# A nanobody against a Methylobacterium histidine kinase

A methionine, with its long, flexible, sulfur-containing side chain, marks the largely helical site studied here. The target is a histidine kinase from an unclassified Methylobacterium, possibly just one domain of it, and the binder is a 119-residue nanobody. Every structure and outcome below is computed, and none has been measured.

Target sequence: MRVALEEGLAALERIIAAAEERRIEQMIRIAVLLAEEQDPSDAQESLRRTERLLKIMQTQRILLIGVHPAPSDTVRTRETSPVAASLSGPATAHAAPL

Starting nanobody: QVQLVESGGGLVQAGGTLKLSCAASGSVDSILRMAWYRQAPGKQRELVASILLNKNTLYADSVKGRFTISKDNAENTLYLRMNSLKPEDTAVYYCKADLRQGGEIREYWGQGTQVTVSS

Modelled complex:
Amino acid sequence: MRVALEEGLAALERIIAAAEERRIEQMIRIAVLLAEEQDPSDAQESLRRTERLLKIMQTQRILLIGVHPAPSDTVRTRETSPVAASLSGPATAHAAPL
Amino acid sequence: QVQLVESGGGLVQAGGTLKLSCAASGSVDSILRMAWYRQAPGKQRELVASILLNKNTLYADSVKGRFTISKDNAENTLYLRMNSLKPEDTAVYYCKADLRQGGEIREYWGQGTQVTVSS
Repeated sequence: MRVALEEGLAALERIIAAAEERRIEQMIRIAVLLAEEQDPSDAQESLRRTERLLKIMQTQRILLIGVHPAPSDTVRTRETSPVAASLSGPATAHAAPL
Repeated sequence: QVQLVESGGGLVQAGGTLKLSCAASGSVDSILRMAWYRQAPGKQRELVASILLNKNTLYADSVKGRFTISKDNAENTLYLRMNSLKPEDTAVYYCKADLRQGGEIREYWGQGTQVTVSS
């Protein structure tokens, strides 16, 4: 589950990065049209579509991060113990995650 | 909102040099293009030079080789260096910015600076 979620998040990050690159290219195209005193309306609409897709994917990324928050300790209060095997730190393979 | 303030205009003899500045202040999402325009008495406003967000530059044929547009991103200031000035360069020079704000393209203009080239 965690590995598959991390792979899905990494894939989403790559898709977001590609769309951000497309957004910049579209903004450059609009700048050229403005400098040539041509109508930028179609290019601006294409940019809006890219931005809507980015917003959807960024929302998806936020939801995936919310599903996979920083691990919370489900084990116990602690002071020390021997410990009480506190599972803070990197020990994570067990029912005391993290 | 964005404000553009031009400076550096004045009176100069033909063959002289001037450097115009345009300081941009205010909130911007992204600057798509900045440009210099000019308007001589009784004439329509015309494009002089542009600089785009990818830093490419464009010039009117009448000023190529004599004028240089540049931008200082740290100071958010647009420049126009004008060499070999001619009486026909006499005009009010305006700074323009085309920006993307809130998903819309918006244009802003300065109030202009007078350049007068005497024979």

Numbering runs sequentially along each chain, without an antibody scheme. Mutations are always in the binder, whose three binding loops are CDR1, CDR2 and CDR3. Each variant is built on the best design so far and compared with it.

## Where the three loops meet the helix

What happens with R to V at position 33 in CDR1, together with D to S at position 98 in CDR3?

Prediction: Computed binding goes down sharply. In the starting design, R33 lies against target L34 and A35, and D98 also touches L34. The variant cannot be placed reliably on the target, and either mutation could be responsible.

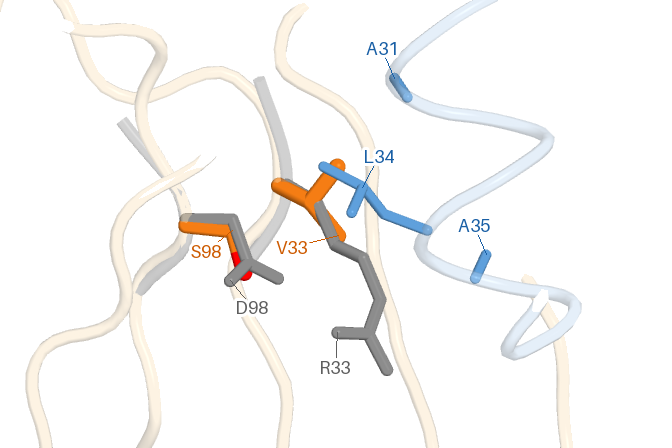
R to V at 33 and D to S at 98 are overlaid near target A31, L34 and A35, with old side chains gray, new ones orange and target residues blue. In every panel, a dashed line is a polar contact in that particular model; the text follows the consensus of the predictions, so the two can differ.

What about R to V at position 33 alone?

Prediction: Predicted affinity is far lower. This mutation is enough to leave the binding position uncertain. Valine is hydrophobic but short, so it may lack the reach that lets arginine's carbon chain cover target L34 and A35.

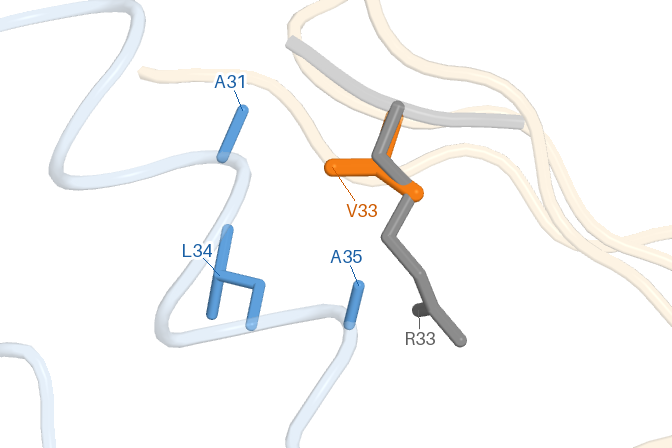
R to V at 33 is overlaid beside target A31, L34 and A35.

How does L to W at position 53 in CDR2 fare?

Prediction: The variant is predicted to bind worse. L53 rests on target M27 and I28, whereas W53 meets A31 with the nanobody docked differently. The broad ring probably does not fit where leucine sits.

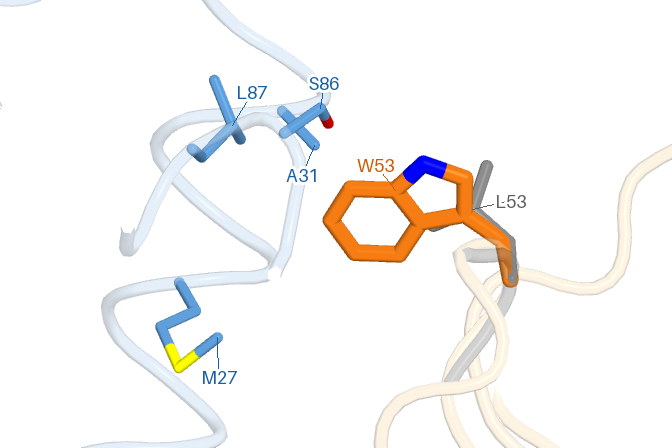
L to W at 53 is overlaid near target M27, A31, S86 and L87.

What follows from D to W at position 98?

Prediction: Computed binding drops steeply. D98 touches target L34, but with tryptophan no dependable arrangement emerges. A hydrophobic ring might seem a natural partner for leucine, yet there may be no room for it here.

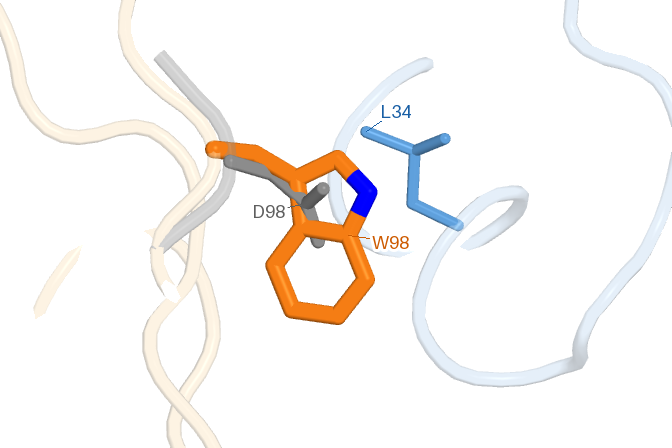
D to W at 98 is overlaid next to target L34.

What do L to F at position 32 in CDR1 and I to V at position 105 in CDR3 do together?

Prediction: Predicted affinity is much lower. Binder L32 covers target M27, A31 and L34, while I105 nestles among I30, L34, P40 and Q44. The variant's placement is uncertain, and added bulk at 32 cannot be separated from a lost carbon at 105.

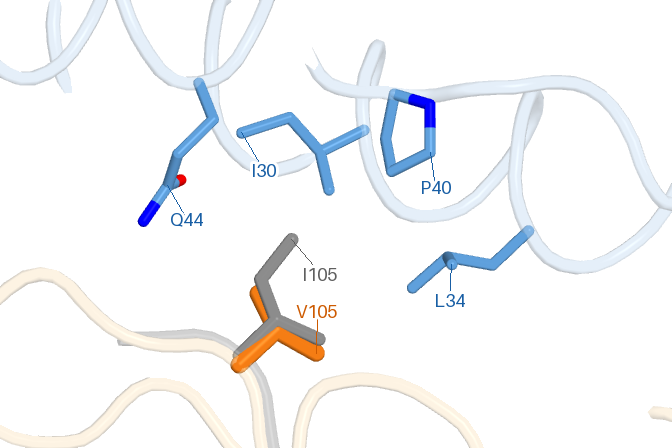
I to V at 105 is overlaid among target I30, L34, P40 and Q44.

What is the effect of L to R at position 53?

Prediction: This variant is predicted to bind far worse. Leucine's fit against target M27 and I28 gives way to an unresolved docking position. Those nonpolar neighbours probably offer little to compensate a charged group.

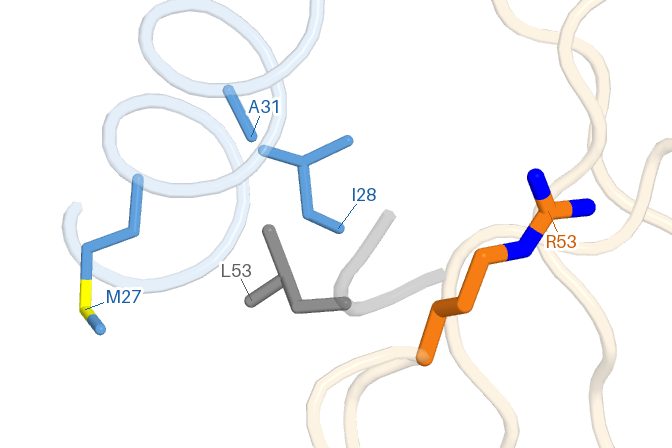
L to R at 53 is shown with target M27, I28 and A31.

And S to T at position 30 in CDR1?

Prediction: Computed binding goes up. Serine only grazes target M27, while threonine settles against it, plausibly through its extra methyl group. The gain comes even though binder L32 loses contact with target A31, and binder I105 with target I30. The best design so far now carries T30.

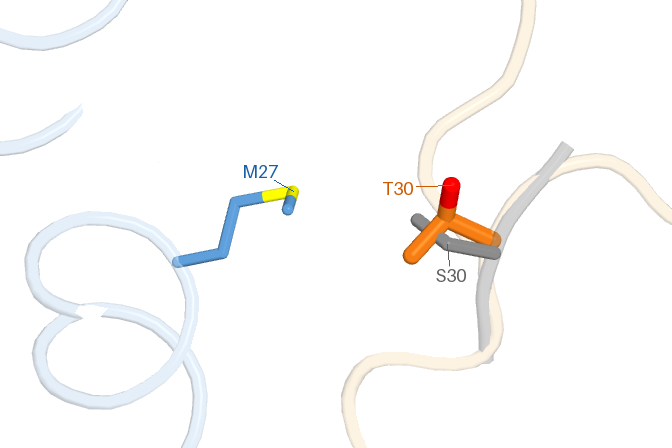
S to T at 30 is shown beside target M27.

## CDR1, CDR2 and the hydrophobic patch

What comes of L to Y at position 32 with E to D at position 104 in CDR3?

Prediction: Predicted affinity is far lower. Before the mutations, L32 contacts target M27 and L34, and E104 just brushes Q44. Afterwards no clear binding position is found. Crowding by tyrosine is plausible, though the shorter acid may contribute.

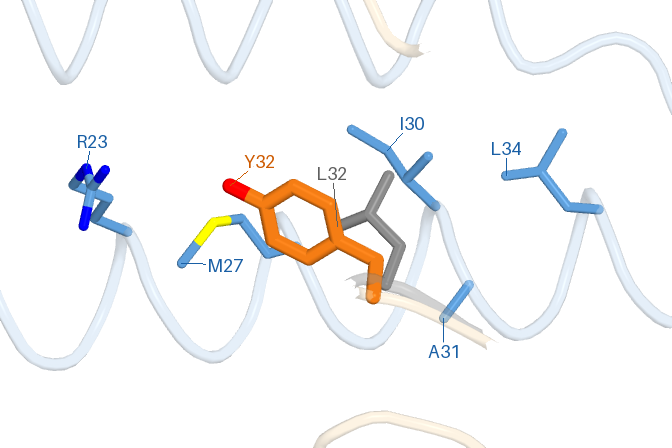
L to Y at 32 is overlaid near target M27, I30, A31 and L34.

How does L to R at position 53 behave alongside L to D at position 58, also in CDR2?

Prediction: The pair is predicted to bind much worse. L53 sits on target M27 and I28, and L58 skims A35, but the doubly charged replacement has no trustworthy placement. R53 is damaging by itself, so little can be learned about D58.

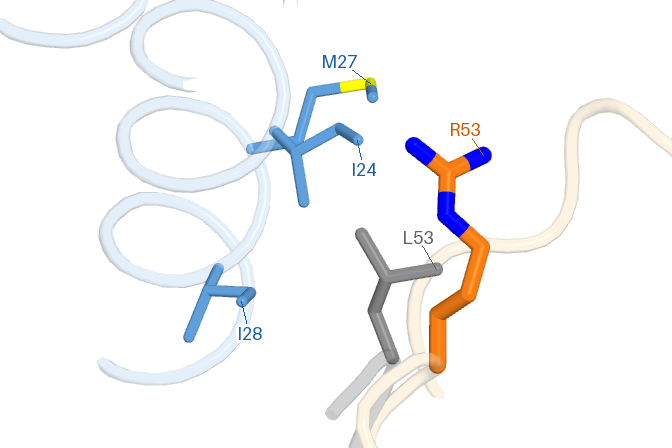
L to R at 53 is overlaid near target I24, M27 and I28.

What does L to R at position 32 do on its own?

Prediction: Computed binding goes down a long way. Leucine bridges target M27 and L34, while arginine leaves the docking unresolved. A longer, charged side chain seems poorly suited to this greasy surface.

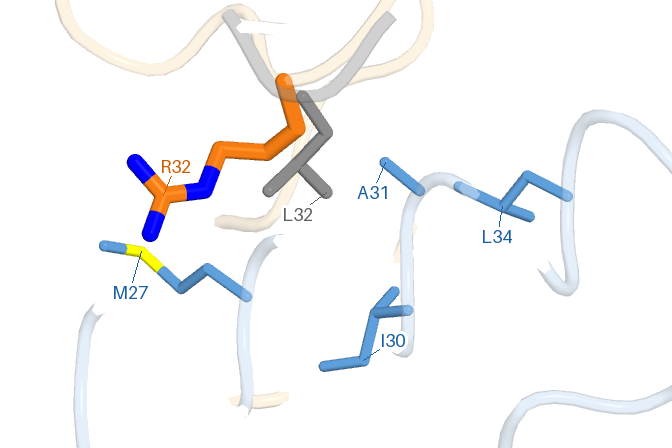
L to R at 32 is overlaid with target M27, I30, A31 and L34.

What happens when R to T at position 33 accompanies D to I at position 98?

Prediction: Predicted affinity is much lower. Both original residues touch target L34, with R33 also reaching A35, and the variant has no reliable fit. Threonine may be too short, as suggested for valine, but I98 could share the blame.

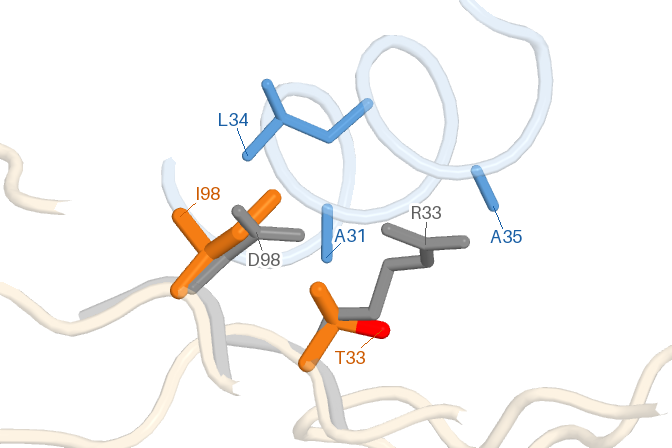
R to T at 33 and D to I at 98 are overlaid near target A31, L34 and A35.

What about L to F at position 32 plus L to S at position 52 in CDR2?

Prediction: The variant is predicted to bind far worse. Binder L32 leans on target M27 and L34, and binder L52 on target A31 and V32. The new complex is poorly defined. Phenylalanine may crowd one spot or serine leave the other bare, and this pairing cannot distinguish the two.

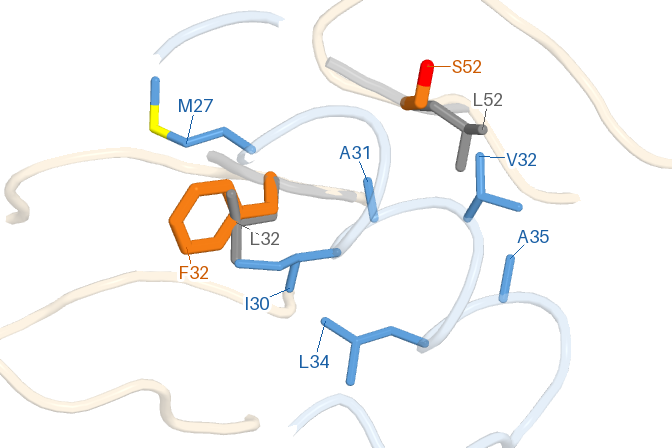
L to F at 32 and L to S at 52 are overlaid along target M27, A31, V32 and L34.

What results from L to I at position 53?

Prediction: Predicted affinity is higher. Isoleucine keeps the same target partners, M27 and I28, while binder T30 loses its contact with M27, so the contacts do not explain the gain. Branching nearer the backbone may give a better fit without adding bulk or charge. I53 joins T30 in the best design so far.

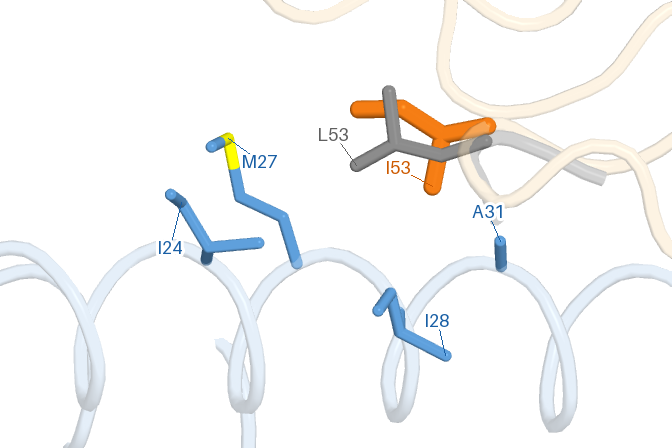
L to I at 53 is shown with target I24, M27, I28 and A31.

How does L to F at position 52 fare?

Prediction: Computed binding falls sharply. L52 sits over target A31 and V32, but F52 lies against I24, M27 and I28 in a different docking arrangement. The original spot may be too tight for a ring.

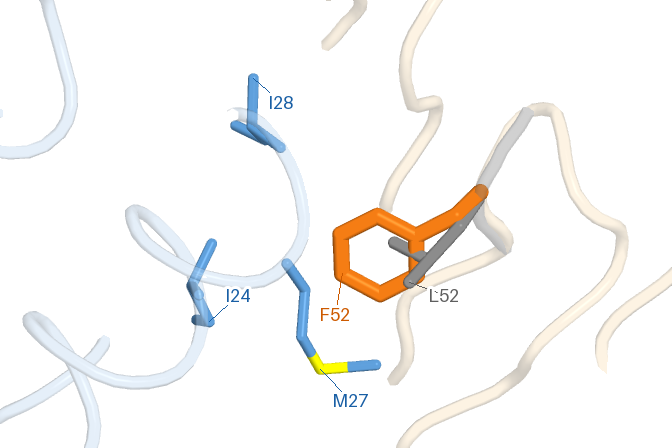
L to F at 52 is overlaid near target I24, M27 and I28.

And L to Y at position 52?

Prediction: This too is predicted to bind much worse. The nanobody again shifts, with position 52 leaving target A31 and V32 for M27 and I28. Both rings behave similarly, which suggests that shape matters more than tyrosine's hydroxyl.

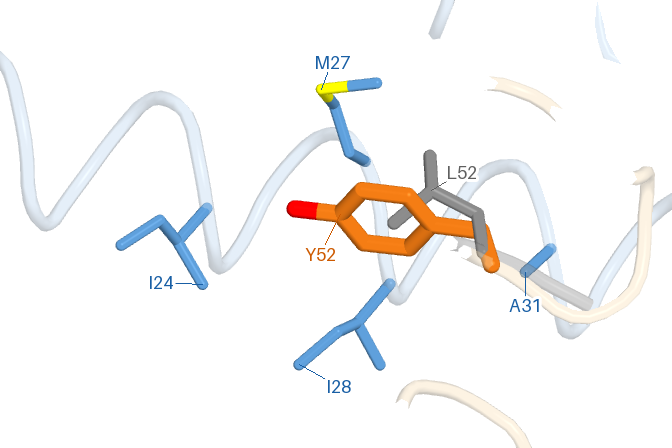
L to Y at 52 is overlaid near target I24, M27, I28 and A31.

What follows from L to W at position 32 with I to V at position 105?

Prediction: Predicted affinity is far lower. L32 touches target M27 and L34, and I105 touches L34, P40 and Q44, but the variant cannot be positioned with confidence. Every ring tried at 32 accompanies a large loss, though always with a second mutation, so crowding remains an inference.

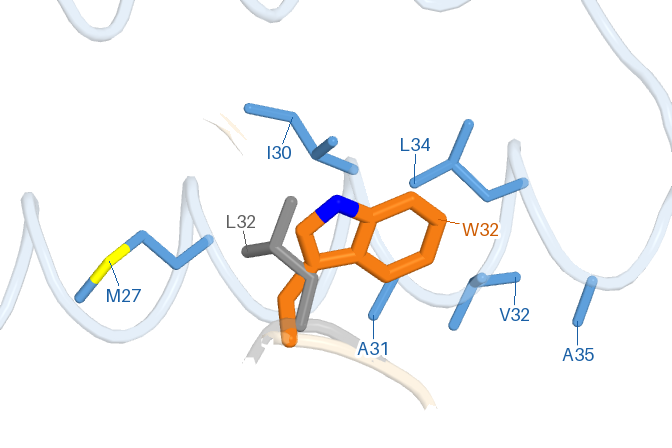
L to W at 32 is overlaid near target M27, I30, A31 and L34.

## CDR3 and the polar edge

What does E to L at position 104 do?

Prediction: Computed binding is about the same. In the best design so far, E104 forms a salt bridge with target R48, whereas leucine only grazes Q44 and R48. The charge pair seems to add little, perhaps because water competes for it. E104 stays.

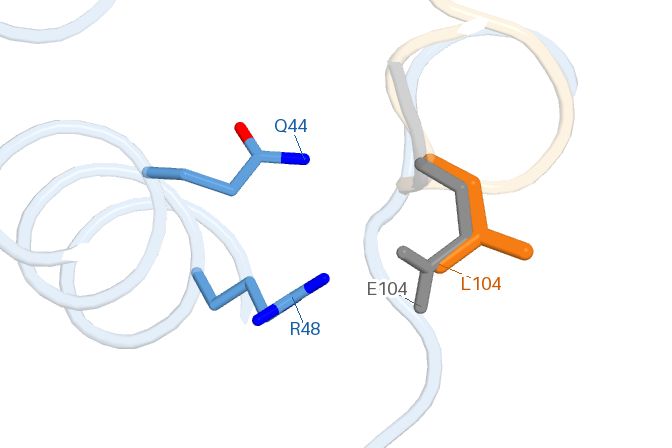
E to L at 104 is overlaid beside target Q44 and R48.

What comes of D to S at position 29 in CDR1 together with R to Y at position 100 in CDR3?

Prediction: The variant is predicted to bind better. R100 touches target L47, hydrogen-bonds to Q44 and forms a salt bridge with E51, but sits near the like charge of R48. Y100 lies against M27, L47 and E51 and hydrogen-bonds to E51, while binder T30 regains M27.

A neutral ring with a hydroxyl plausibly suits this border between nonpolar and charged surface. Neither residue at 29 holds a steady target contact, but the mutations are not tested separately, so tyrosine cannot take sole credit. Both are carried forward.

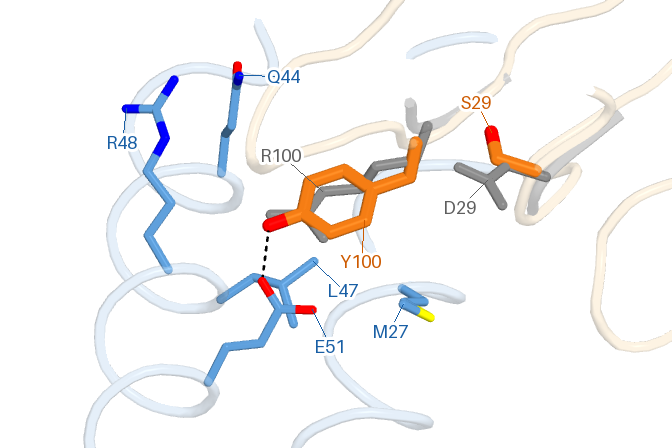
R to Y at 100 and D to S at 29 are shown with target M27, Q44, L47, R48 and E51.

What about G to S at position 102 in CDR3 with E to L at position 104?

Prediction: Predicted affinity is essentially unchanged. Position 102 has no lasting target contact as either residue, and L104 again trades the salt bridge with target R48 for light touches on Q44 and R48. Neither mutation is kept.

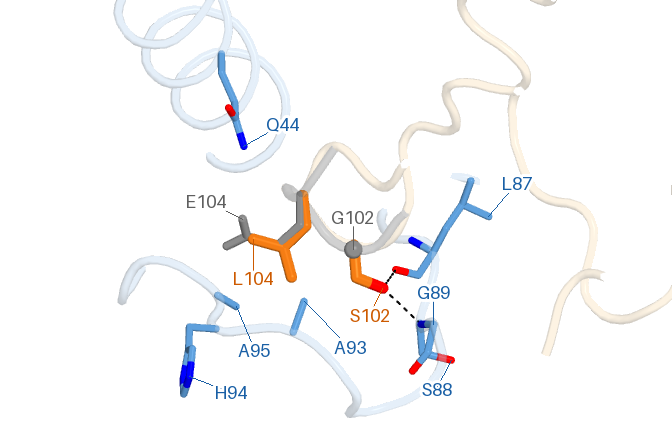
E to L at 104 and G to S at 102 are overlaid near target Q44, L87, S88 and G89.

## The whole interface

The best design overall carries D to S at position 29, S to T at position 30, L to I at position 53 and R to Y at position 100. It is predicted to bind far better than the starting nanobody, with moderate confidence in the modelled interface.

Best design: QVQLVESGGGLVQAGGTLKLSCAASGSVSTILRMAWYRQAPGKQRELVASILINKNTLYADSVKGRFTISKDNAENTLYLRMNSLKPEDTAVYYCKADLYQGGEIREYWGQGTQVTVSS

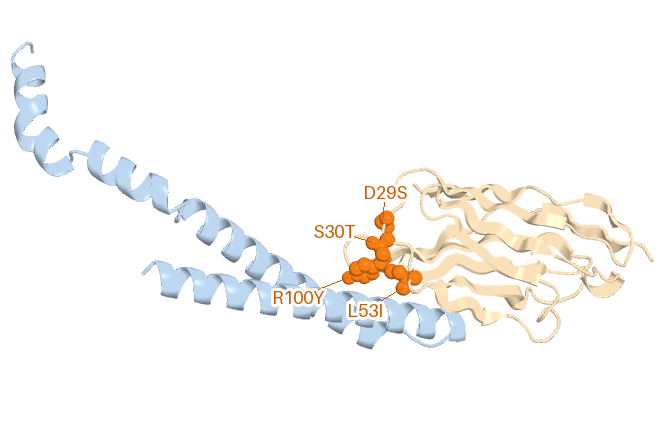
The complex shows the target in pale blue, the binder in pale orange and side chains that differ from the start as orange spheres.

## What this target wants

The predictions favor close, nonpolar packing around target M27, which binder T30, L32, I53 and Y100 all touch. They favor threonine over serine at 30, isoleucine at 53, and leucine at 32 and at 52, where it covers target A31 and V32.

Around target L34, they favor keeping the binder's long R33 and compact D98. Binder I105 also packs here, though it is never changed alone. At the polar edge, the favored design has a tyrosine at 100 that both packs and hydrogen-bonds to target E51. The backbone of binder G103 hydrogen-bonds to target Q44 and R48, while the salt bridge from 104 appears optional.

The predictions argue against arginine at 32 or 53, valine at 33, and bulky rings at 52, 53 or 98 and probably at 32.